# Nanobody Changes at the Interface with a Sugar Phosphate Isomerase/Epimerase

The target was a sugar phosphate isomerase/epimerase from *Corynebacterium*, possibly a single domain of it, and the binder was a nanobody. Every structure and every binding outcome described here came from computation; none was measured in the laboratory.

Target sequence: MNIILSGTFTTRQDFFTLLGRAVWGVERSAPTNLDGMVDLIRESGLSSITVTGSWQVDTLDSERIEEVCDDLDVALKLNF

Starting nanobody sequence: EVQLVESGGGLVQAGGSLRLSCVASGITRPLKNMAWYRQPPGNERDWVATISGDDPNYADSVKGRFTVSRDNAKNTLYLQMNSLEPEDTATYYCWDILRRIWGQGTLVTVSS

## CDR1 position 29 and the acidic helix

The first mutant carried R29S, a change in CDR1 (residues are numbered sequentially along each chain). It was predicted to bind much worse than the starting design. In that design, the binder's R29 packed on E67 and D70 of a target helix and formed salt bridges with E67, D70 and D71. S29 kept only a marginal contact with the target's E66. The likely reason is charge: serine is short and neutral, and cannot replace a cation among acidic residues. The starting design remained the current lead.

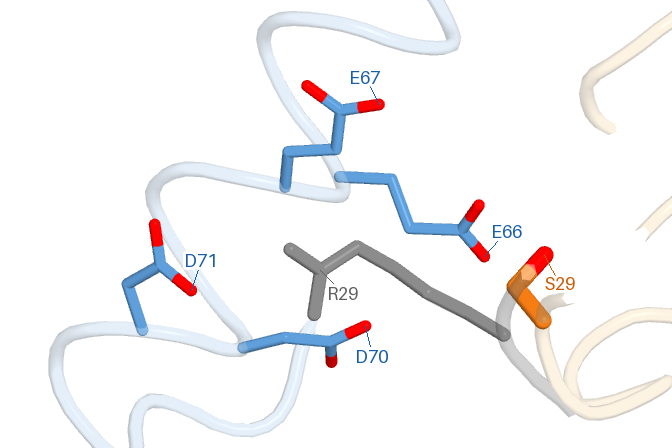
Close-up of R29S with target residues E66, E67, D70 and D71; the old side chain is gray, the new one orange and the target's residues blue. Throughout, dashed lines are the polar contacts of just the one model drawn; the text counts only contacts that most of the models share.

The second mutant combined R29F with G53S in CDR2. The modelled interface deteriorated badly, and neither change was kept. F29 packed on the target's E63 and E66 but made none of arginine's salt bridges. Elsewhere there were gains: the side chain of S53 hydrogen-bonded to the backbone of L76, on a target strand, where G53 had made no steady contact, and the binder's K32 packed on E66. These did not offset the overall loss. An aromatic ring can pack but carries no charge, which probably suited this acidic surface poorly, although the pair was not tested separately.

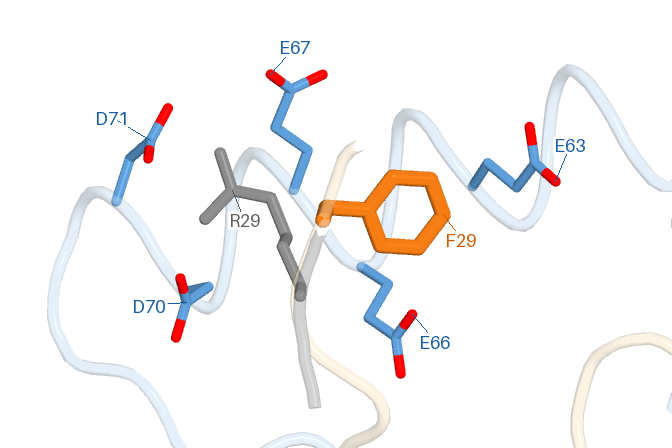
Close-up of R29F with target residues E63, E66, E67, D70 and D71.

R29N placed a polar but uncharged side chain at the same position. This mutant, too, was predicted to bind far worse than the current lead, still the starting design. N29 made a hydrogen bond to the target's E66, while the packing on E67 and D70 and the salt bridges with E67, D70 and D71 all disappeared. One polar contact was apparently a poor exchange for a full positive charge. The change was dropped.

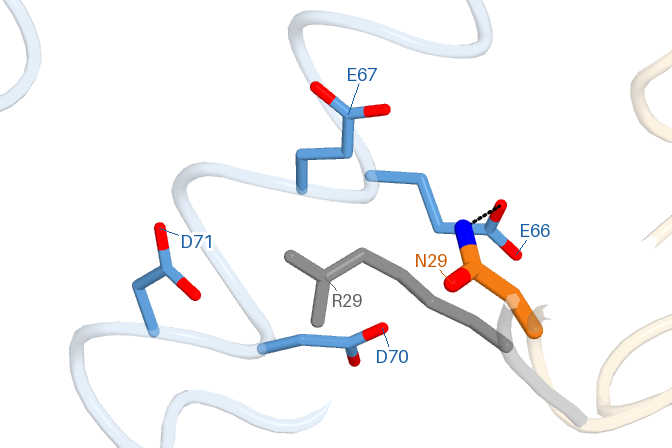
Close-up of R29N with target residues E66, E67, D70 and D71.

The next mutant joined R29H + L98E + R99Q, altering CDR1 and two neighbouring CDR3 positions. Its predicted binding fell sharply, and the lead did not change. Before the changes, R29 held its acidic partners, L98 packed on S62, E66 and L78, and R99 packed on T59 and E63 while forming salt bridges with E63 and E66. The model could not place the mutant reliably, so its new contacts cannot be read. Glutamate beside an acidic helix, together with the loss of arginine's charge at position 99, would be expected to be unfavourable, but the three effects cannot be separated.

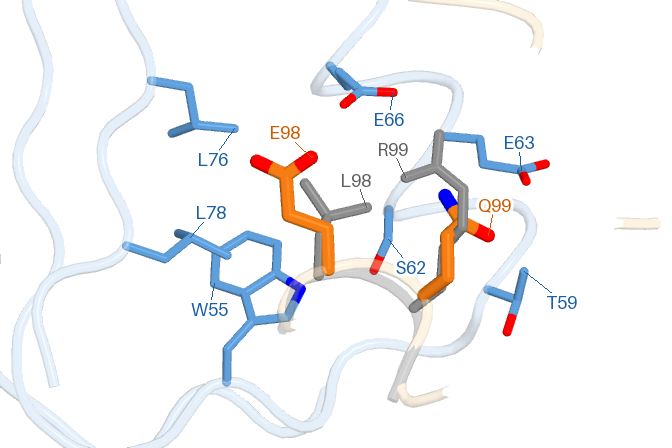
Close-up of L98E and R99Q laid onto the earlier design's pose, with target residues including T59, S62, E63, E66 and L78.

## The target strand and the CDR3 tip

N33G + I97E changed one residue in CDR1 and one in CDR3. The mutant was predicted to bind much worse, so the lead kept both original residues. The side chain of N33 had hydrogen-bonded to the backbone of L76 and L78 and packed on K77 and L78, all on the target strand. I97 had packed on L78 and on F80 in the adjoining loop. No dependable arrangement was obtained for the mutant. Glycine has no side chain to make N33's contacts, and glutamate puts a charge where I97 had met nonpolar residues; either change, or both, may have contributed.

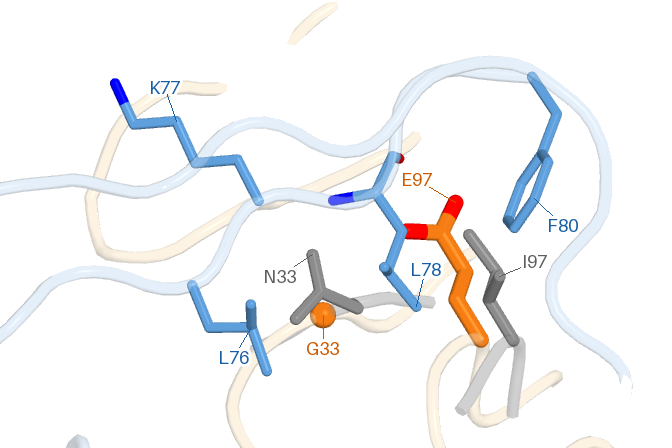
Close-up of I97E and N33G with target residues L76, K77, L78 and F80.

L98R tested a single CDR3 change. The modelled interface deteriorated by a wide margin, and L98 was retained. In the lead, this leucine packed on S62 and E66 of the target helix and on L78 of the strand. Arginine offered a positive charge near E66, yet the mutant could not be positioned with confidence. A plausible inference is that a long, charged side chain was a poor substitute for a compact, nonpolar one here, even with an acidic residue nearby.

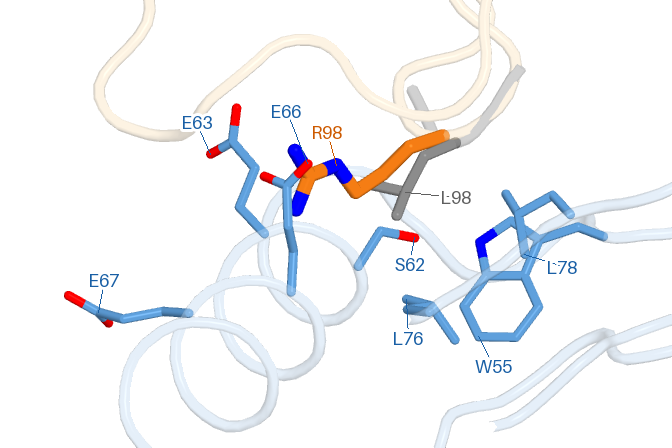
Close-up of L98R laid onto the earlier design's pose, with target residues including S62, E63, E66, E67 and L78.

## The far end of CDR2

N57K exchanged a polar CDR2 residue for a longer, positively charged one. This mutant was predicted to bind better than the starting design and became the current lead. N57 had made only a marginal contact with N79, in a target loop, whereas K57 formed a hydrogen bond to that residue. Lysine's greater length probably helped it engage the loop more firmly. K57 was carried forward.

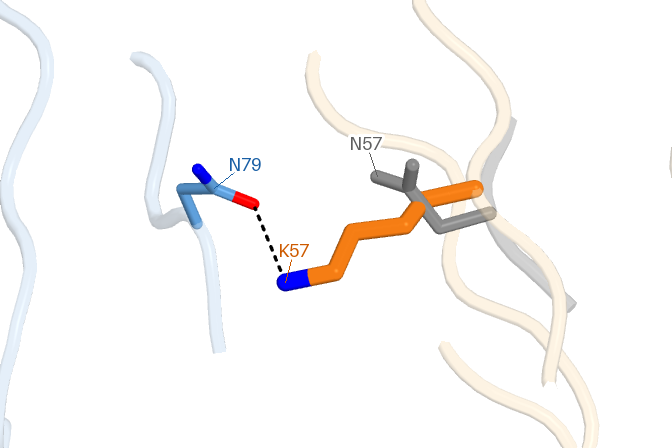
Close-up of N57K with target residue N79.

With K57 in place, the next mutant brought together N33V + L98Y + R99H. Its predicted binding was far worse, and none of the three changes was adopted. In the lead, N33 hydrogen-bonded to the backbone of L76 and L78 and packed on L78; L98 packed on S62, E66 and L78; and R99 packed on E63 and formed salt bridges with E63 and E66. The mutant's placement was too uncertain to show what replaced those contacts. Valine cannot make side-chain hydrogen bonds, which may explain part of the loss, but the other two changes may have mattered as much.

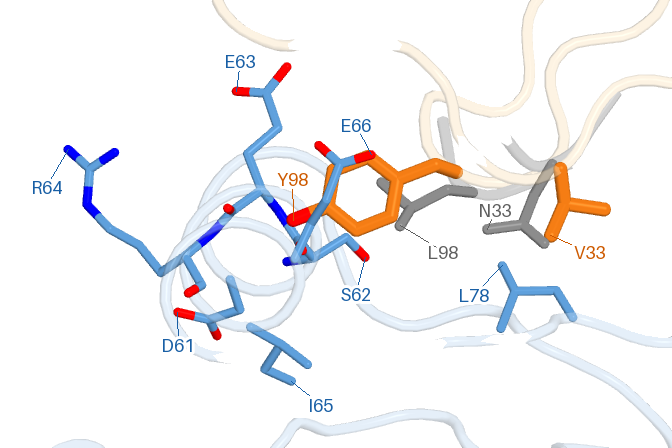
Close-up of L98Y and N33V laid onto the earlier design's pose, with target residues including S62, E63, I65, E66 and L78.

## CDR2 along the strand, and CDR3 beside it

S52A + G53Y + R100N altered two CDR2 residues and one in CDR3. The modelled interface improved over the lead containing K57, and all three changes were carried forward. A52 kept the packing on K77 but lost the side-chain hydrogen bond that S52 had made to the backbone of L78. Y53, replacing a glycine without steady contacts, packed on A75, L76 and K77 and hydrogen-bonded through its side chain to the backbone of L76. N100 gave up R100's packing on Q56 and its hydrogen bond to that residue's backbone, while K57 now packed on N79. Tyrosine's combination of aromatic surface and polar group is a likely contributor, though the gain belongs to the set.

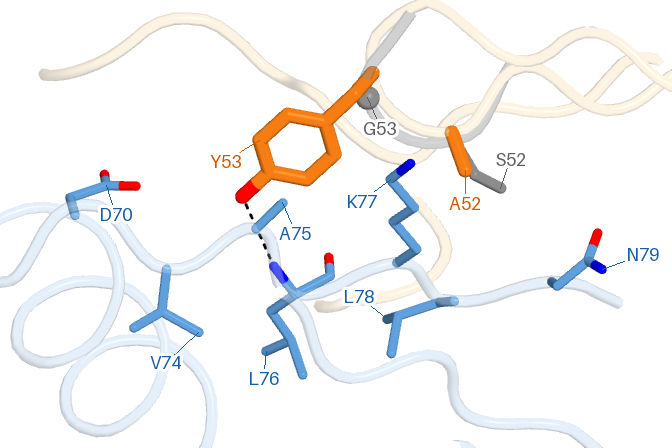
Close-up of G53Y and S52A with target residues including A75, L76, K77, L78 and N79.

L98W then introduced a large aromatic residue in CDR3. The mutant was predicted to bind much worse, and L98 stayed in the lead. Leucine had packed on W55, S62, E66 and L78. Tryptophan kept those contacts, added packing on I65 and L76, and formed a side-chain hydrogen bond to the backbone of S62; K57 lost its packing on N79. The contacts at position 98 therefore do not explain the result. The added bulk may have been poorly tolerated, but that remains a tentative inference.

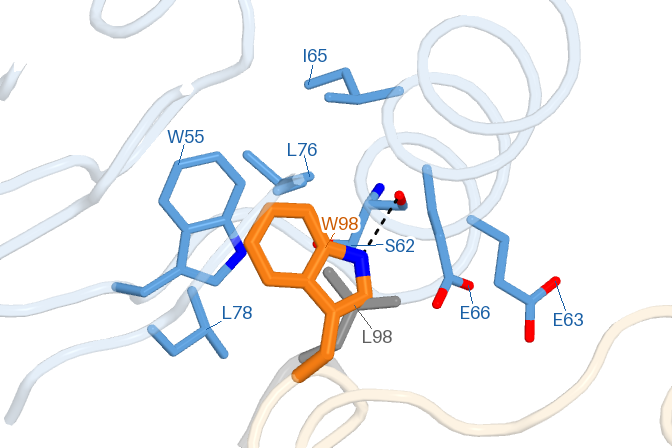
Close-up of L98W with target residues W55, S62, E63, I65, E66, L76 and L78.

## CDR2 beside F80

T50I + P56I placed two isoleucines in CDR2. This mutant was predicted to bind better, and both changes entered the current lead. T50 had touched L78 and F80 only marginally, while I50 packed on F80. P56 had made no steady contact; I56 came just within reach of F80. A52 also packed on F80, and K32 in CDR1 gained packing and a salt bridge with E66. In return, K57 lost its packing on N79 and I97 its packing on F80. More nonpolar surface near F80 probably helped, but the separate contributions are unknown.

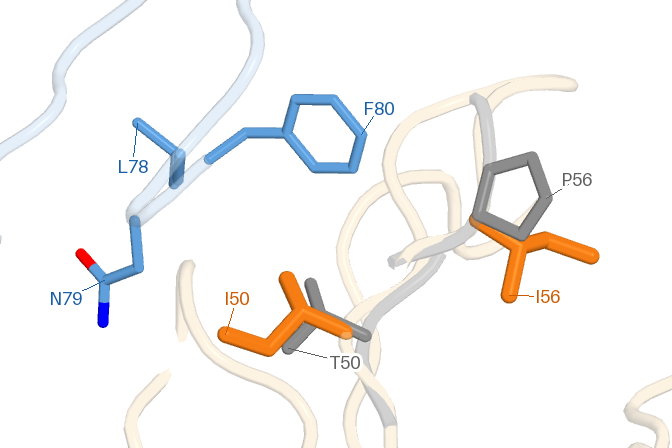
Close-up of T50I and P56I with target residues L78, N79 and F80.

N33T + I50V + I56T changed CDR1 and both new isoleucines. Predicted binding dropped by a large margin, and the lead retained N33, I50 and I56. There, N33 hydrogen-bonded to the backbone of L76 and L78 and packed on L78, I50 packed on F80, and I56 made a slight contact with F80. The model gave no trustworthy position for the mutant. Valine and threonine are smaller than isoleucine and may have filled the space near F80 less well, but the altered N33 prevents any firm assignment.

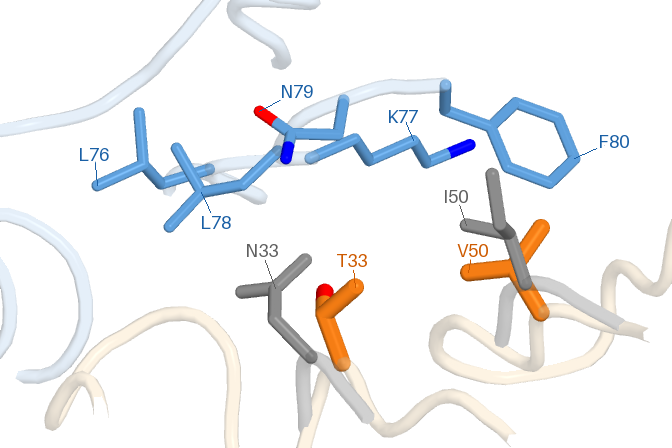
Close-up of N33T and I50V laid onto the earlier design's pose, with target residues L76, K77, L78, N79 and F80.

I50F tested an aromatic side chain at position 50 by itself. The mutant was predicted to bind worse than the lead, and I50 was kept. Both isoleucine and phenylalanine packed on F80, so the direct contact does not account for the difference. Around it, R29 gained packing on D70, I97 on F80 and L98 on W55, while K32 lost packing on E66, and A52 and D55 lost theirs on F80. Phenylalanine's larger size may have disturbed the neighbouring contacts, but this mixed exchange does not settle the matter.

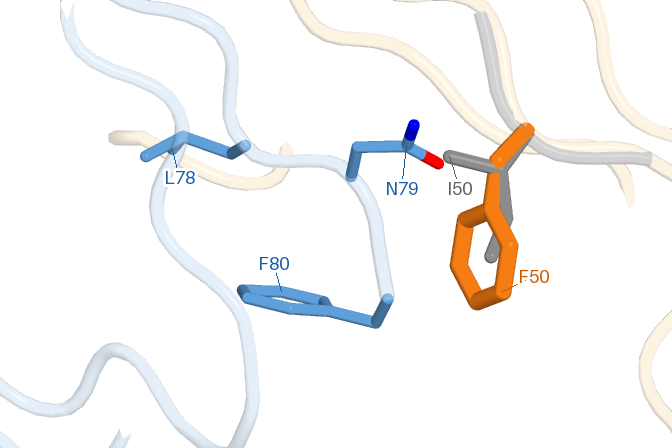
Close-up of I50F with target residues L78, N79 and F80.

K57F + N100R removed the CDR2 lysine and restored arginine in CDR3. The modelled interface deteriorated, and the lead kept K57 and N100. K57 had packed on F80 and hydrogen-bonded through its side chain to that residue's backbone; F57 made no steady contact. R100 regained packing on Q56, where N100 had none. Losses also appeared at K32, which no longer packed on or formed a salt bridge with E66, and at D55, which no longer packed on F80. Phenylalanine cannot supply lysine's side-chain hydrogen bond, a probable part of the cost, though the paired change leaves the shares open.

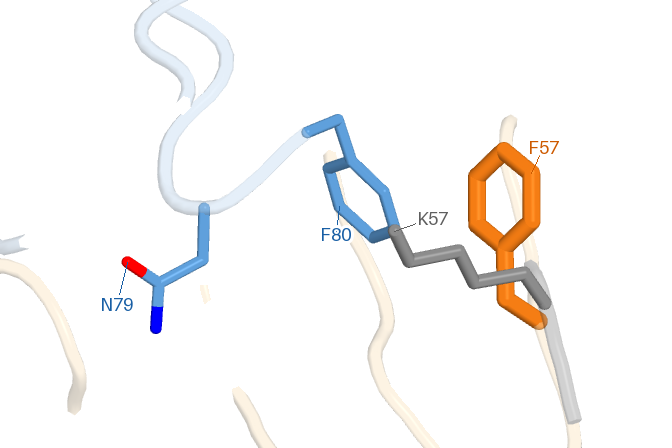
Close-up of K57F with target residues N79 and F80.

## CDR3 on the helix, and CDR2 on the strand

L98I + R99P changed adjacent CDR3 residues. The mutant was predicted to bind far worse, so L98 and R99 remained. I98 kept leucine's packing on S62, E63, E66 and L78 but lost the backbone hydrogen bond to S62. P99 kept the backbone hydrogen bond to T59, but not R99's packing on T59 and E63 or its salt bridges with E63 and E66. R29 gained a salt bridge with E66, whereas K32 lost its packing and salt bridge there. The loss of arginine's charge is a likely contributor, without excluding an effect of isoleucine.

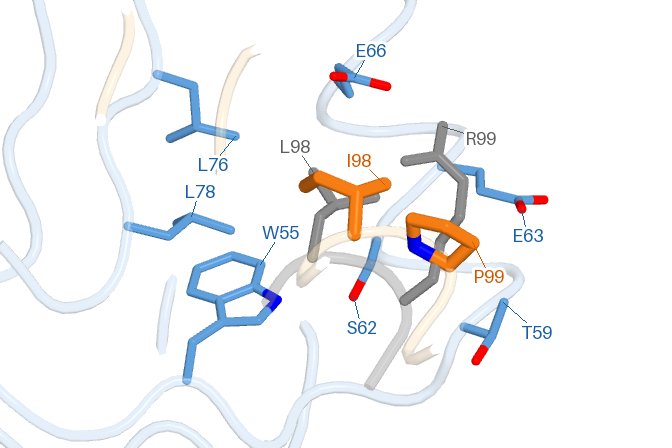
Close-up of L98I and R99P with target residues W55, T59, S62, E63, E66, L76 and L78.

The mutant Y53W + I56S + I97Y spanned CDR2 and CDR3. It was predicted to bind much worse, and all three original residues stayed in the lead. W53 kept packing on A75 and K77 and the side-chain hydrogen bond to the backbone of L76, but lost Y53's packing on L76. S56 still touched F80 only slightly, and Y97 packed on L78 and N79 as I97 had. R29 exchanged a salt bridge with E67 for one with D71 and gained packing on D70, while K32 lost its contacts with E66. These modest differences do not fully explain so large a fall, and the changes cannot be ranked by blame.

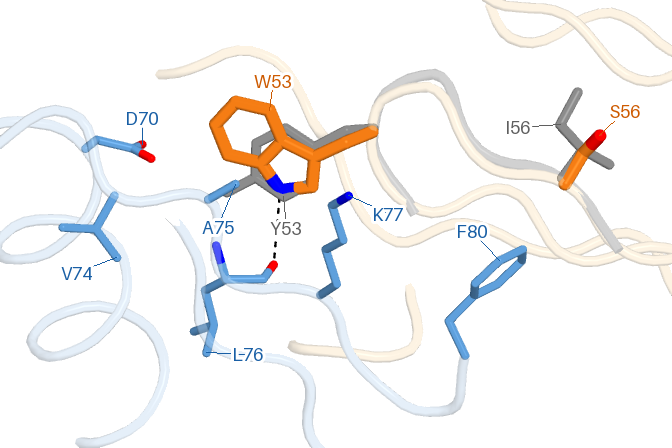
Close-up of Y53W and I56S with target residues D70, V74, A75, L76, K77 and F80.

## The resulting complex

The overall best design was therefore the lead carrying T50I + S52A + G53Y + P56I + N57K + R100N. It was predicted to bind far better than the starting nanobody, and its modelled interface was confident.

Final nanobody sequence: EVQLVESGGGLVQAGGSLRLSCVASGITRPLKNMAWYRQPPGNERDWVAIIAYDDIKYADSVKGRFTVSRDNAKNTLYLQMNSLEPEDTATYYCWDILRNIWGQGTLVTVSS

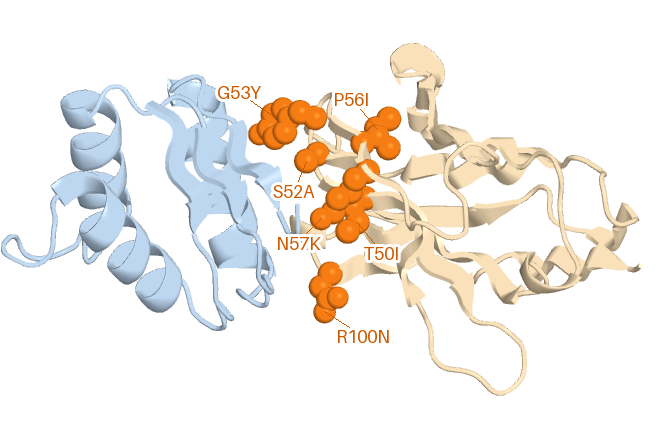
The whole final complex, with the target pale blue, the binder pale orange and the side chains that differ from the start shown as orange spheres.

## What this target wants from a binder

The predictions favor a positive charge facing the target's acidic helix. Arginine at position 29 had the clearest support: serine and asparagine each failed alone, and phenylalanine and histidine failed in combinations. R99 also appeared important, but its replacements were always accompanied by other changes. K32 contributed salt bridges in the final model, although it was never varied.

Position 98 favored leucine. Arginine and tryptophan were each much worse alone, and glutamate, tyrosine and isoleucine did no better in combinations. Charge and extra bulk are best avoided there, and added contacts should not be taken as proof of improvement.

Along the target strand, the predictions favor N33, with its side-chain hydrogen bonds to the backbone of L76 and L78, and Y53, which joined packing to a hydrogen bond. Neither preference was isolated by a single change. Near F80, isoleucine at position 50 was favored over phenylalanine, and lysine at position 57 over asparagine; the case against phenylalanine at 57 is less certain because N100R accompanied it. I97 should probably stay nonpolar and modest in size, but glutamate and tyrosine were tried there only alongside other changes.